# A nanobody against a NifU C-terminal domain

A phenylalanine, set right after a proline in a helical stretch, is the one aromatic residue at this site on the NIF system FeS cluster assembly NifU C-terminal domain-containing protein. Around it lie aliphatic side chains, a helical glycine and several acidic residues. Every structure and binding outcome described here is a computational prediction, not a measurement.

Target sequence: MNKDLLKKKVESALEEIRPFLLSDGGDISLLSINDNIVKVQLMGNCVSCTVNQMTLKNGVEMTIKNHAPQIKEVISVE

Starting nanobody: QVQLVESGGGLVQAGGSLRLSCAASGRGFSDYAMGWFRQAPGKERDIVAAINPNGARTYYADSVKGRFTISRDNAKNTVYLQMNSLKPEDTAVYYCNAPRLDEERPEFITSWGQGTQVTVSS

Predicted complex (target, then binder):
Amino acid sequence: MNKDLLKKKVESALEEIRPFLLSDGGDISLLSINDNIVKVQLMGNCVSCTVNQMTLKNGVEMTIKNHAPQIKEVISVE
Amino acid sequence: QVQLVESGGGLVQAGGSLRLSCAASGRGFSDYAMGWFRQAPGKERDIVAAINPNGARTYYADSVKGRFTISRDNAKNTVYLQMNSLKPEDTAVYYCNAPRLDEERPEFITSWGQGTQVTVSS
Repeated sequence: MNKDLLKKKVESALEEIRPFLLSDGGDISLLSINDNIVKVQLMGNCVSCTVNQMTLKNGVEMTIKNHAPQIKEVISVE
Repeated sequence: QVQLVESGGGLVQAGGSLRLSCAASGRGFSDYAMGWFRQAPGKERDIVAAINPNGARTYYADSVKGRFTISRDNAKNTVYLQMNSLKPEDTAVYYCNAPRLDEERPEFITSWGQGTQVTVSS
């Protein structure tokens, strides 16, 4: 598996949902990908929270897995 | 569910300008944050710009900052991308999209249209 290709797929997943994060005043960054485990950091304040943080984390994880099916788990560091 | 149709693409010389439109049909357009994305052959689809529901907050990819402007007209259910100072690397199919997530579905809802082709010749 090419690590550069996997990173690009994960980054594309994060970009796909970035418009939604902007409406809540948030952002997300990719911290690492190791052993098919993705670590991300959710940043910013929720100005008008349309969903809770668990629902958001699950939605981010599903989006990443749709783009890169080999990913086992997504961990949010905050 | 919102249906989105992109238009306004074409062939343009480097340094030129184009204005893309994303027409929405369906209900709730003013509730959606909207994004413009692009995909060149053999590449992933990348975000270009985004705008929040009332238009007060915007995002631009570094590669287009200062050259592209996103805007919206909620009365016309339309989002625009004004592209100035176009470069050959801007050549791509451009898509608009409105990702949504609610408490009942922990999966982002997105649908991609056919897009509109932008070709910038040198």

Numbering is sequential along each chain. At the start, the nanobody's CDR3 lies across the target's Phe20 and the helix running from Thr55 to Thr63. CDR2 meets the target's Pro19, Leu22 and Ser23, while the framework residues Phe37, Ile47 and Trp112 cover the stretch from Glu15 to Pro19. Mutations are always in the nanobody, and each design is built on, and compared with, the best design so far.

## Glu107Tyr

Glu107, in CDR3, rests against the target's Met62. With tyrosine here, the design comes out far behind in the prediction and is set aside. The nanobody can no longer be placed reliably. The ring may be too bulky for this spot, though the contacts do not establish a cause.

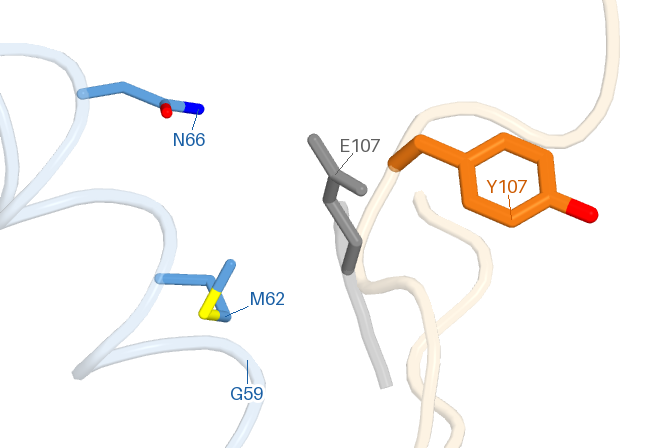
Glu107Tyr beside target Gly59, Met62 and Asn66, with the old side chain in gray, the new one in orange and target residues in blue. In every panel, a dashed line is a polar contact in that particular model; a bond that most other predictions lack is treated as absent in the text.

## Leu101Gly

Leu101, also in CDR3, bridges the target's Phe20, Val51, Thr55 and Leu56. Replacing it with glycine is computed to be strongly unfavorable, and leucine stays. No dependable binding mode emerges, probably because glycine leaves this largely nonpolar patch uncovered and loosens the loop.

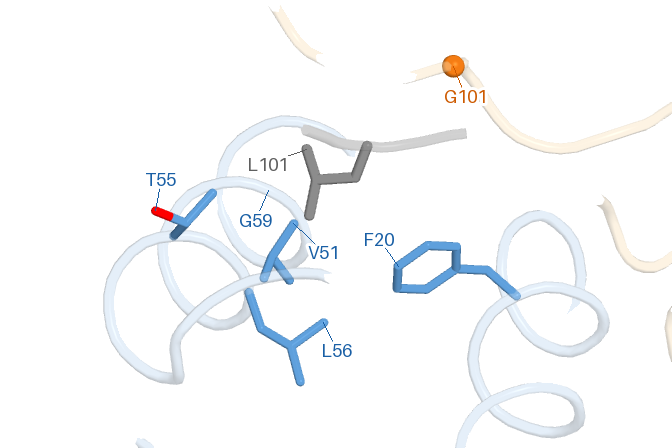
Leu101Gly laid onto the earlier design's pose, with target Phe20, Val51, Thr55, Leu56 and Gly59.

## Leu101Val

The same leucine, spanning Phe20 and the Thr55 helix, now becomes valine. Predicted binding is essentially unchanged, so the starting design is retained. Val101 reaches only Phe20. Elsewhere, the nanobody's Arg57, Pro99 and Arg100 gain contacts with target Gly25, Glu16 and Phe20, respectively, while its Asn52 leaves Ser23, its Glu103 leaves Val51, and its Thr110 loses a hydrogen bond to Glu16. Taken with the glycine result, this suggests that a smaller hydrophobic side chain suffices as long as Phe20 stays covered.

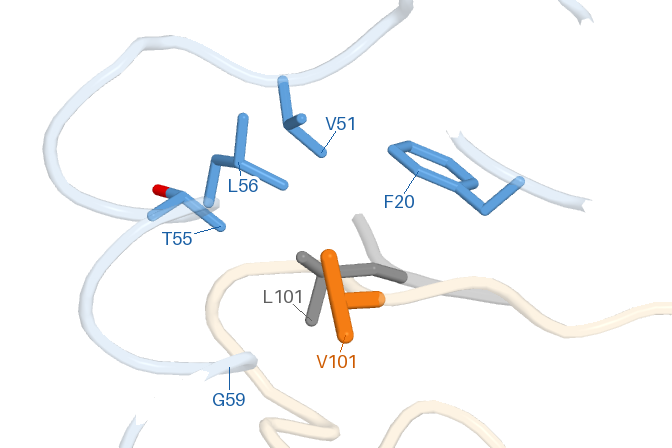
Leu101Val with target Phe20, Val51, Thr55, Leu56 and Gly59.

## Ala50His/Phe108Thr

Ala50, in CDR2, sits against the target's Pro19. Phe108, in CDR3, lies between helices, in a pocket formed by target Ile17, Phe20, Leu56, Gly59 and Val60. Together the mutations are predicted to impair binding severely, and both are dropped. The complex has no well-defined arrangement. Histidine could crowd Pro19 and threonine could leave the pocket underfilled, but their effects cannot be separated.

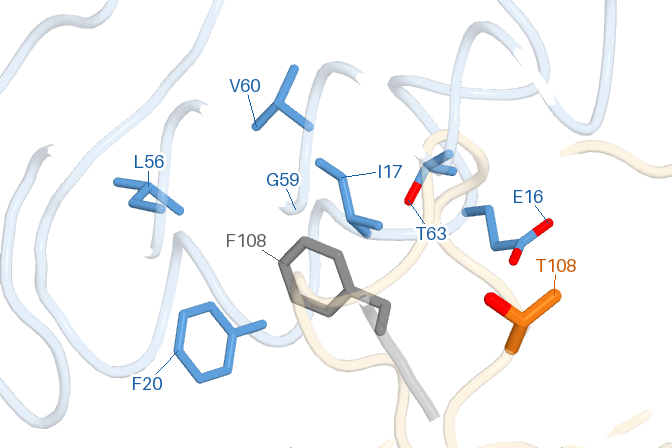
Phe108Thr laid onto the earlier design's pose, with target Glu16, Ile17, Phe20, Leu56, Gly59, Val60 and Thr63.

## Pro53Ser/Pro99Ile

Pro53, in CDR2, has no consistent contact with the target, whereas Pro99, in CDR3, touches its Pro19 and Phe20. The modelled interaction gets stronger, and this becomes the best design so far. Ile99 now meets Ile17 and Phe20, while Ser53 stays clear of the target. The nanobody's Ala33 also reaches Phe20, and its Glu107 slips off Met62. Isoleucine extending into the hydrophobic patch is the likelier explanation, although neither mutation is tested alone.

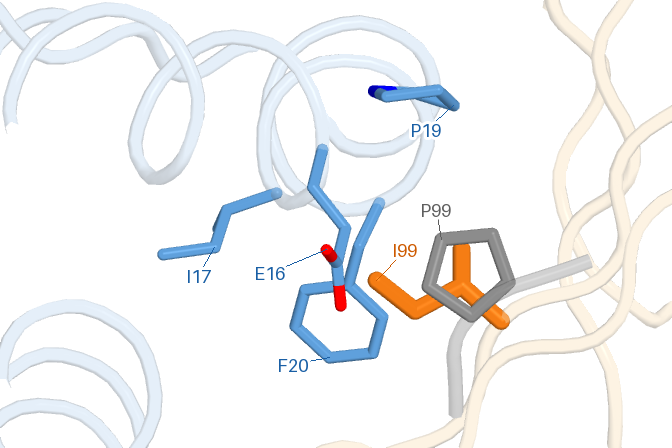
Pro99Ile with target Glu16, Ile17, Pro19 and Phe20.

## Asp102Lys/Phe108Leu

Asp102, in CDR3, only grazes the target's Thr55, while Phe108 fills the pocket between the helices. This pair is expected to reduce affinity and is not kept. Lys102 remains peripheral, and Leu108 touches only Glu16 and Ile17. Neighboring contacts go too: the nanobody's Ala33, Ala50 and Ile99 lose target Phe20, Pro19 and Ile17, respectively. Leucine seems too short to span the pocket, though the charge reversal at 102 may contribute.

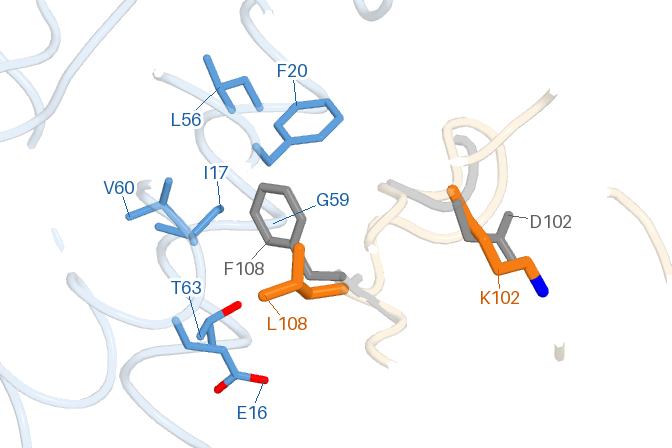
Asp102Lys/Phe108Leu, with target Glu16, Ile17, Phe20, Leu56, Gly59, Val60 and Thr63 drawn.

## Phe108Arg

Here Phe108 alone changes, exchanging its ring among the target's Ile17, Phe20, Leu56, Gly59 and Val60 for an arginine. The computed effect is highly unfavorable, and phenylalanine is retained. The nanobody's position becomes uncertain, plausibly because a charged group would have to shed its water to enter a nonpolar pocket.

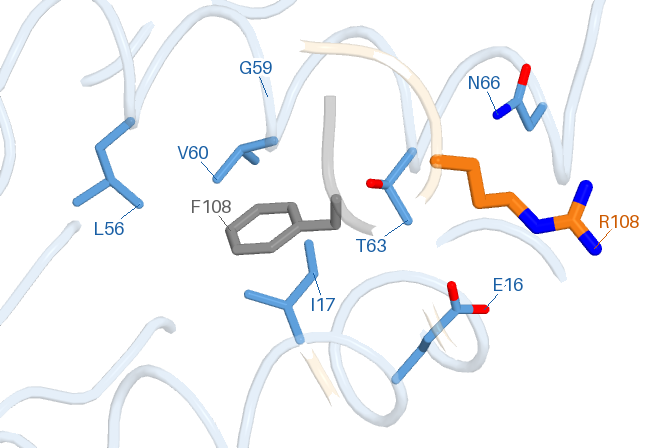
Phe108Arg laid onto the earlier design's pose, with target Glu16, Ile17, Leu56, Gly59, Val60, Thr63 and Asn66.

## Ala50Glu/Tyr59Ala

Both positions belong to CDR2: Ala50 now touches the target's Pro19 and Ser23, and Tyr59 leans on its Leu22. The design falls well behind in the prediction and is discarded. It yields no trustworthy pose. Pressing a carboxylate against Pro19 could be costly, as could uncovering Leu22, and either might account for the result.

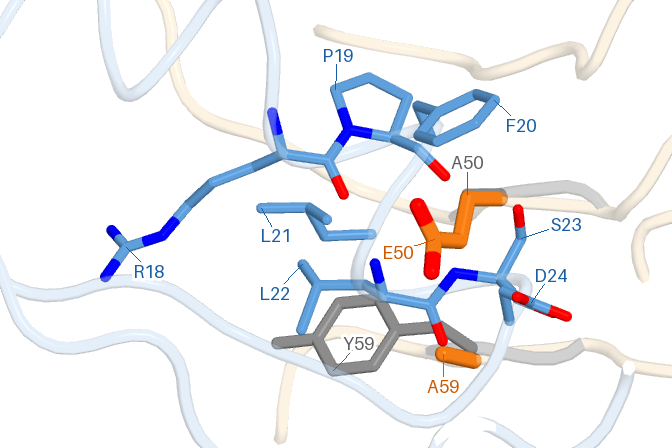
Ala50Glu/Tyr59Ala laid onto the earlier design's pose, with target Arg18, Pro19, Phe20, Leu21, Leu22, Ser23 and Asp24.

## Pro106Gly

Pro106, in CDR3, lies against the target's Thr55 and Asn58. Glycine is predicted to improve binding and is carried forward alongside Ser53 and Ile99. The Gly106 backbone hydrogen-bonds to Asn58 and to the backbone of Gly59, and the nanobody's Ile99 picks up Pro19. Removing the proline ring frees an amide hydrogen and probably lets the loop settle closer to the helix.

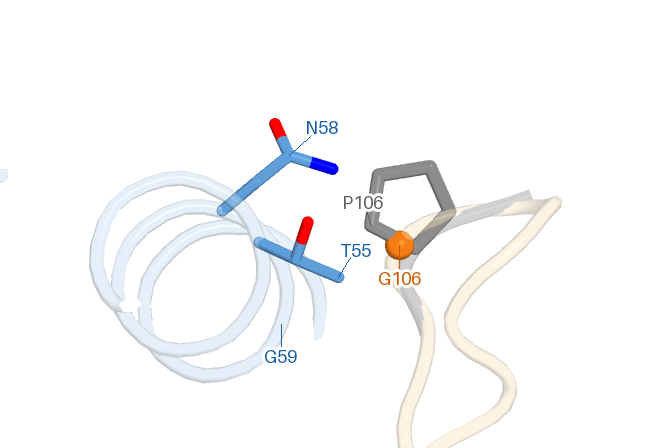
Pro106Gly with target Thr55, Asn58 and Gly59.

## Gly35Leu

Gly35, in CDR1, only just reaches the target's Pro19. With leucine, the modelled interaction is about as strong as before, and glycine stays. Leu35 does contact Pro19, but the nanobody's Ile47 and Ala50 lose that residue, and Ile47 also loses Leu22. The added bulk appears to trade one set of contacts for another.

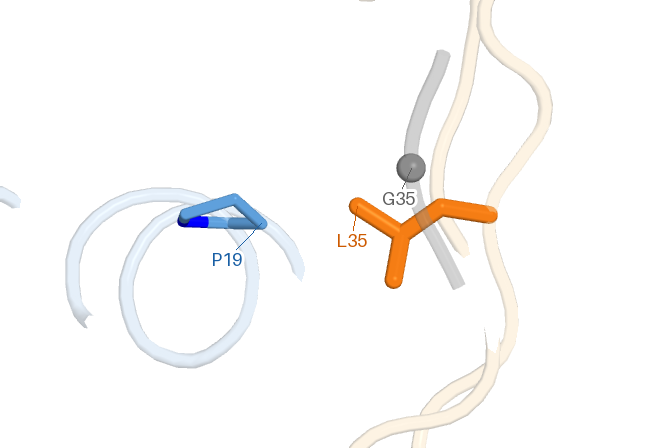
Gly35Leu with target Pro19.

## Glu103Gln

Glu103, in CDR3, touches the target's Thr55. Its amide counterpart comes out level in the prediction and is not adopted. Gln103 keeps Thr55 and adds Val51. Neither target residue is charged, which may explain why the acid is dispensable.

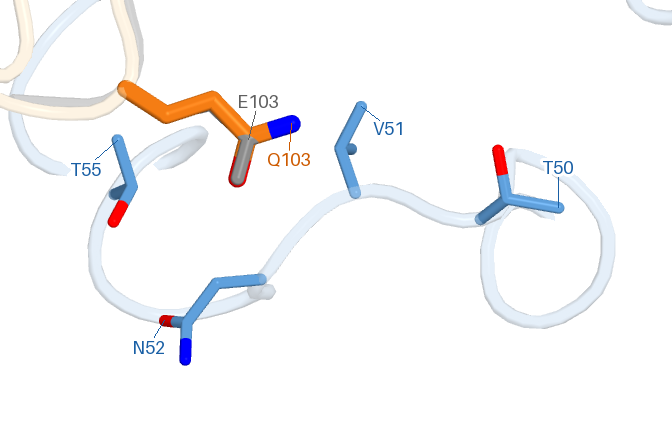
Glu103Gln with target Thr50, Val51, Asn52 and Thr55.

## Asn97Gln

Asn97, at the base of CDR3, makes only glancing contact with the target's Glu16 and Pro19. Lengthening it to glutamine is expected to enhance affinity, and the mutation joins the best design so far. Gln97 hydrogen-bonds to the Glu16 backbone and lies against Pro19, which the nanobody's Ile99 gives up. The extra methylene seems to bring the amide within reach of the main chain.

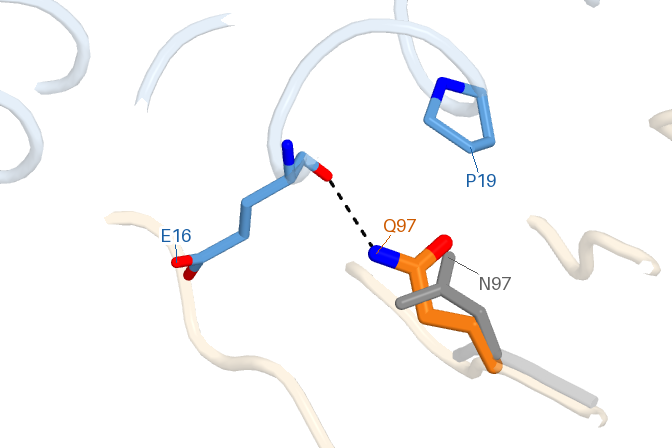
Asn97Gln with target Glu16 and Pro19.

## Thr110Ser

Thr110, in CDR3, rests on the target's Glu16 and hydrogen-bonds to it. Serine is computed to be neutral, so threonine remains. Ser110 preserves both interactions, although the nanobody's Ala33 loses Phe20. The shared hydroxyl probably does the work, with the methyl group adding little.

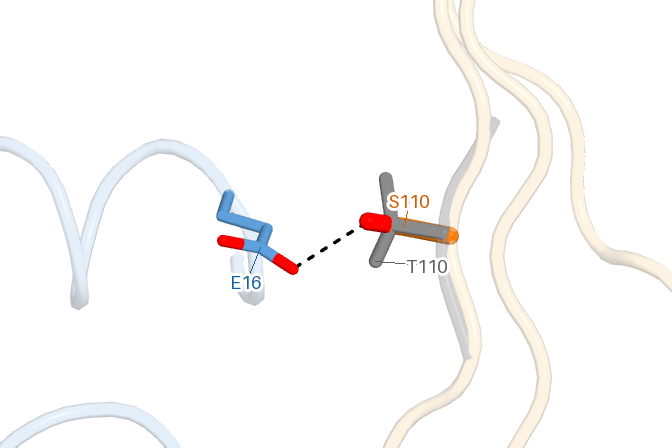
Thr110Ser with target Glu16.

## Gly28Ser/Thr110Ser

Gly28, in CDR1, has no steady partner on the target; its mutation is paired with the same change at Thr110, the hydrogen-bond partner of target Glu16. No real shift in affinity is expected, and neither mutation is kept. Ser28 stays off the interface, Ser110 holds Glu16, and the nanobody's Ala33 again loses Phe20. The match to Thr110Ser alone suggests that Ser28 contributes little.

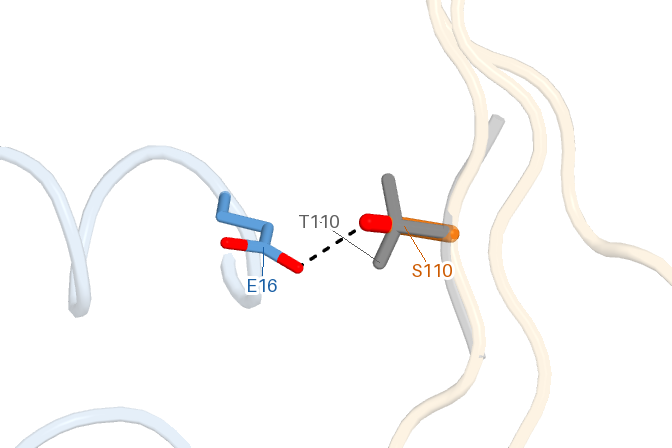
Thr110Ser with target Glu16.

## Phe108Tyr

This mutation adds a single hydroxyl to Phe108, the ring seated among target Ile17, Phe20, Leu56, Gly59 and Val60. The modelled interaction gets much weaker, and phenylalanine stays. Tyr108 still occupies the pocket but no longer contacts Leu56. The pocket likely offers neither room nor a partner for the hydroxyl, consistent with a site that prefers a large, wholly nonpolar side chain.

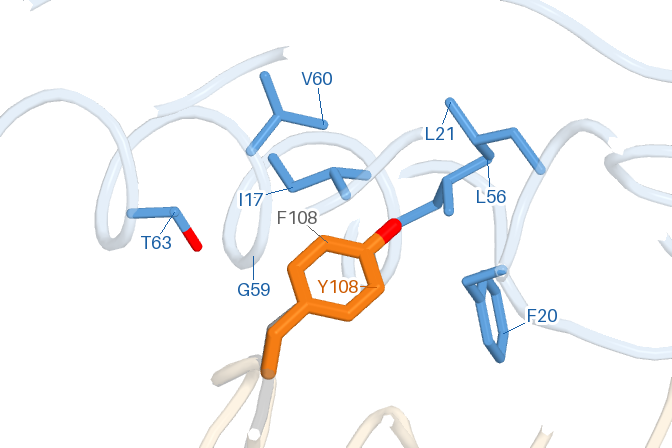
Phe108Tyr with target Ile17, Phe20, Leu21, Leu56, Gly59, Val60 and Thr63.

## Arg100His

Arg100, in CDR3, merely brushes the target's Phe20. Histidine leaves predicted binding about where it was and is not taken forward. His100 makes no lasting contact, so the arginine was presumably contributing little.

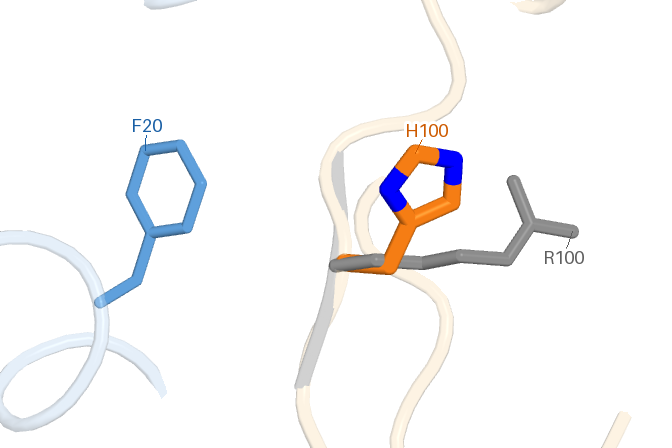
Arg100His with target Phe20.

## Asp31Thr

Asp31, in CDR1, has no regular contact with the target. With threonine the prediction hardly moves, and aspartate stays. Thr31 is likewise outside the interface, which probably explains the indifference.

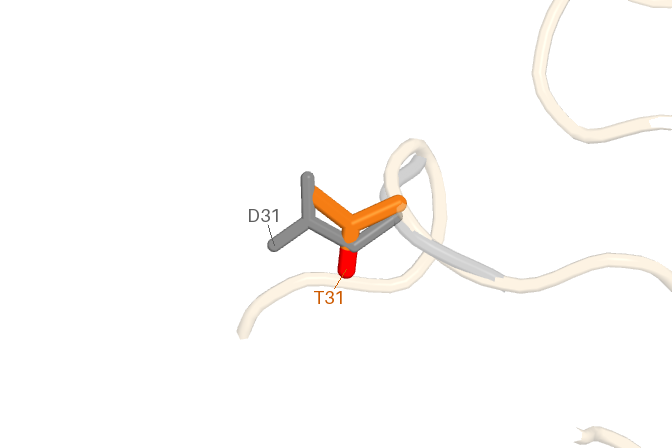
Asp31Thr, with no target residue close enough to be drawn.

## The final design and what the target wants

The best design overall is Pro53Ser/Asn97Gln/Pro99Ile/Pro106Gly. It comes out far ahead of the starting nanobody in the prediction, with a confidently modelled interface.

Final nanobody: QVQLVESGGGLVQAGGSLRLSCAASGRGFSDYAMGWFRQAPGKERDIVAAINSNGARTYYADSVKGRFTISRDNAKNTVYLQMNSLKPEDTAVYYCQAIRLDEERGEFITSWGQGTQVTVSS

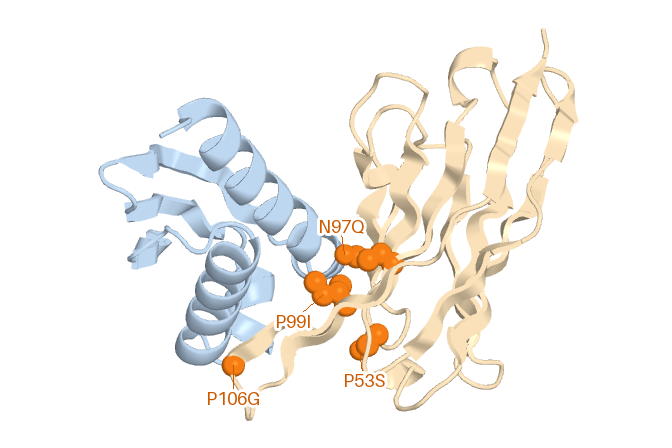
The whole final complex, with the target in pale blue, the nanobody in pale orange and the side chains that differ from the start as orange spheres.

The predictions favor a hydrophobic center built around the target's Phe20. The nanobody's Phe108 fills the pocket of Ile17, Phe20, Leu56, Gly59 and Val60, and every design that replaces it falls behind. Aliphatic side chains complete the cover: isoleucine at 99, which arrived together with Ser53, and leucine or valine at 101.

Around that center, the predictions favor well-placed hydrogen bonds. Glutamine at 97 reaches the target's Glu16 backbone, threonine or serine at 110 engages the same residue, and glycine at 106 lets the nanobody's main chain meet target Asn58 and Gly59. In the final model, the nanobody's Asn52 and Arg57 also bond to target Asp24, although neither position was varied. Its Phe37, Ile47, Ala50 and Tyr59 cover target Pro19 and Leu22; keeping Ala50 small and Tyr59 in place looks prudent, though both were changed only in pairs.

The changes predicted to be worth avoiding are a hydroxyl or positive charge at 108, probably a smaller side chain there too, glycine at 101 and tyrosine at 107. The substitutions tried at nanobody positions 28, 31, 35, 100 and 103 make little computed difference.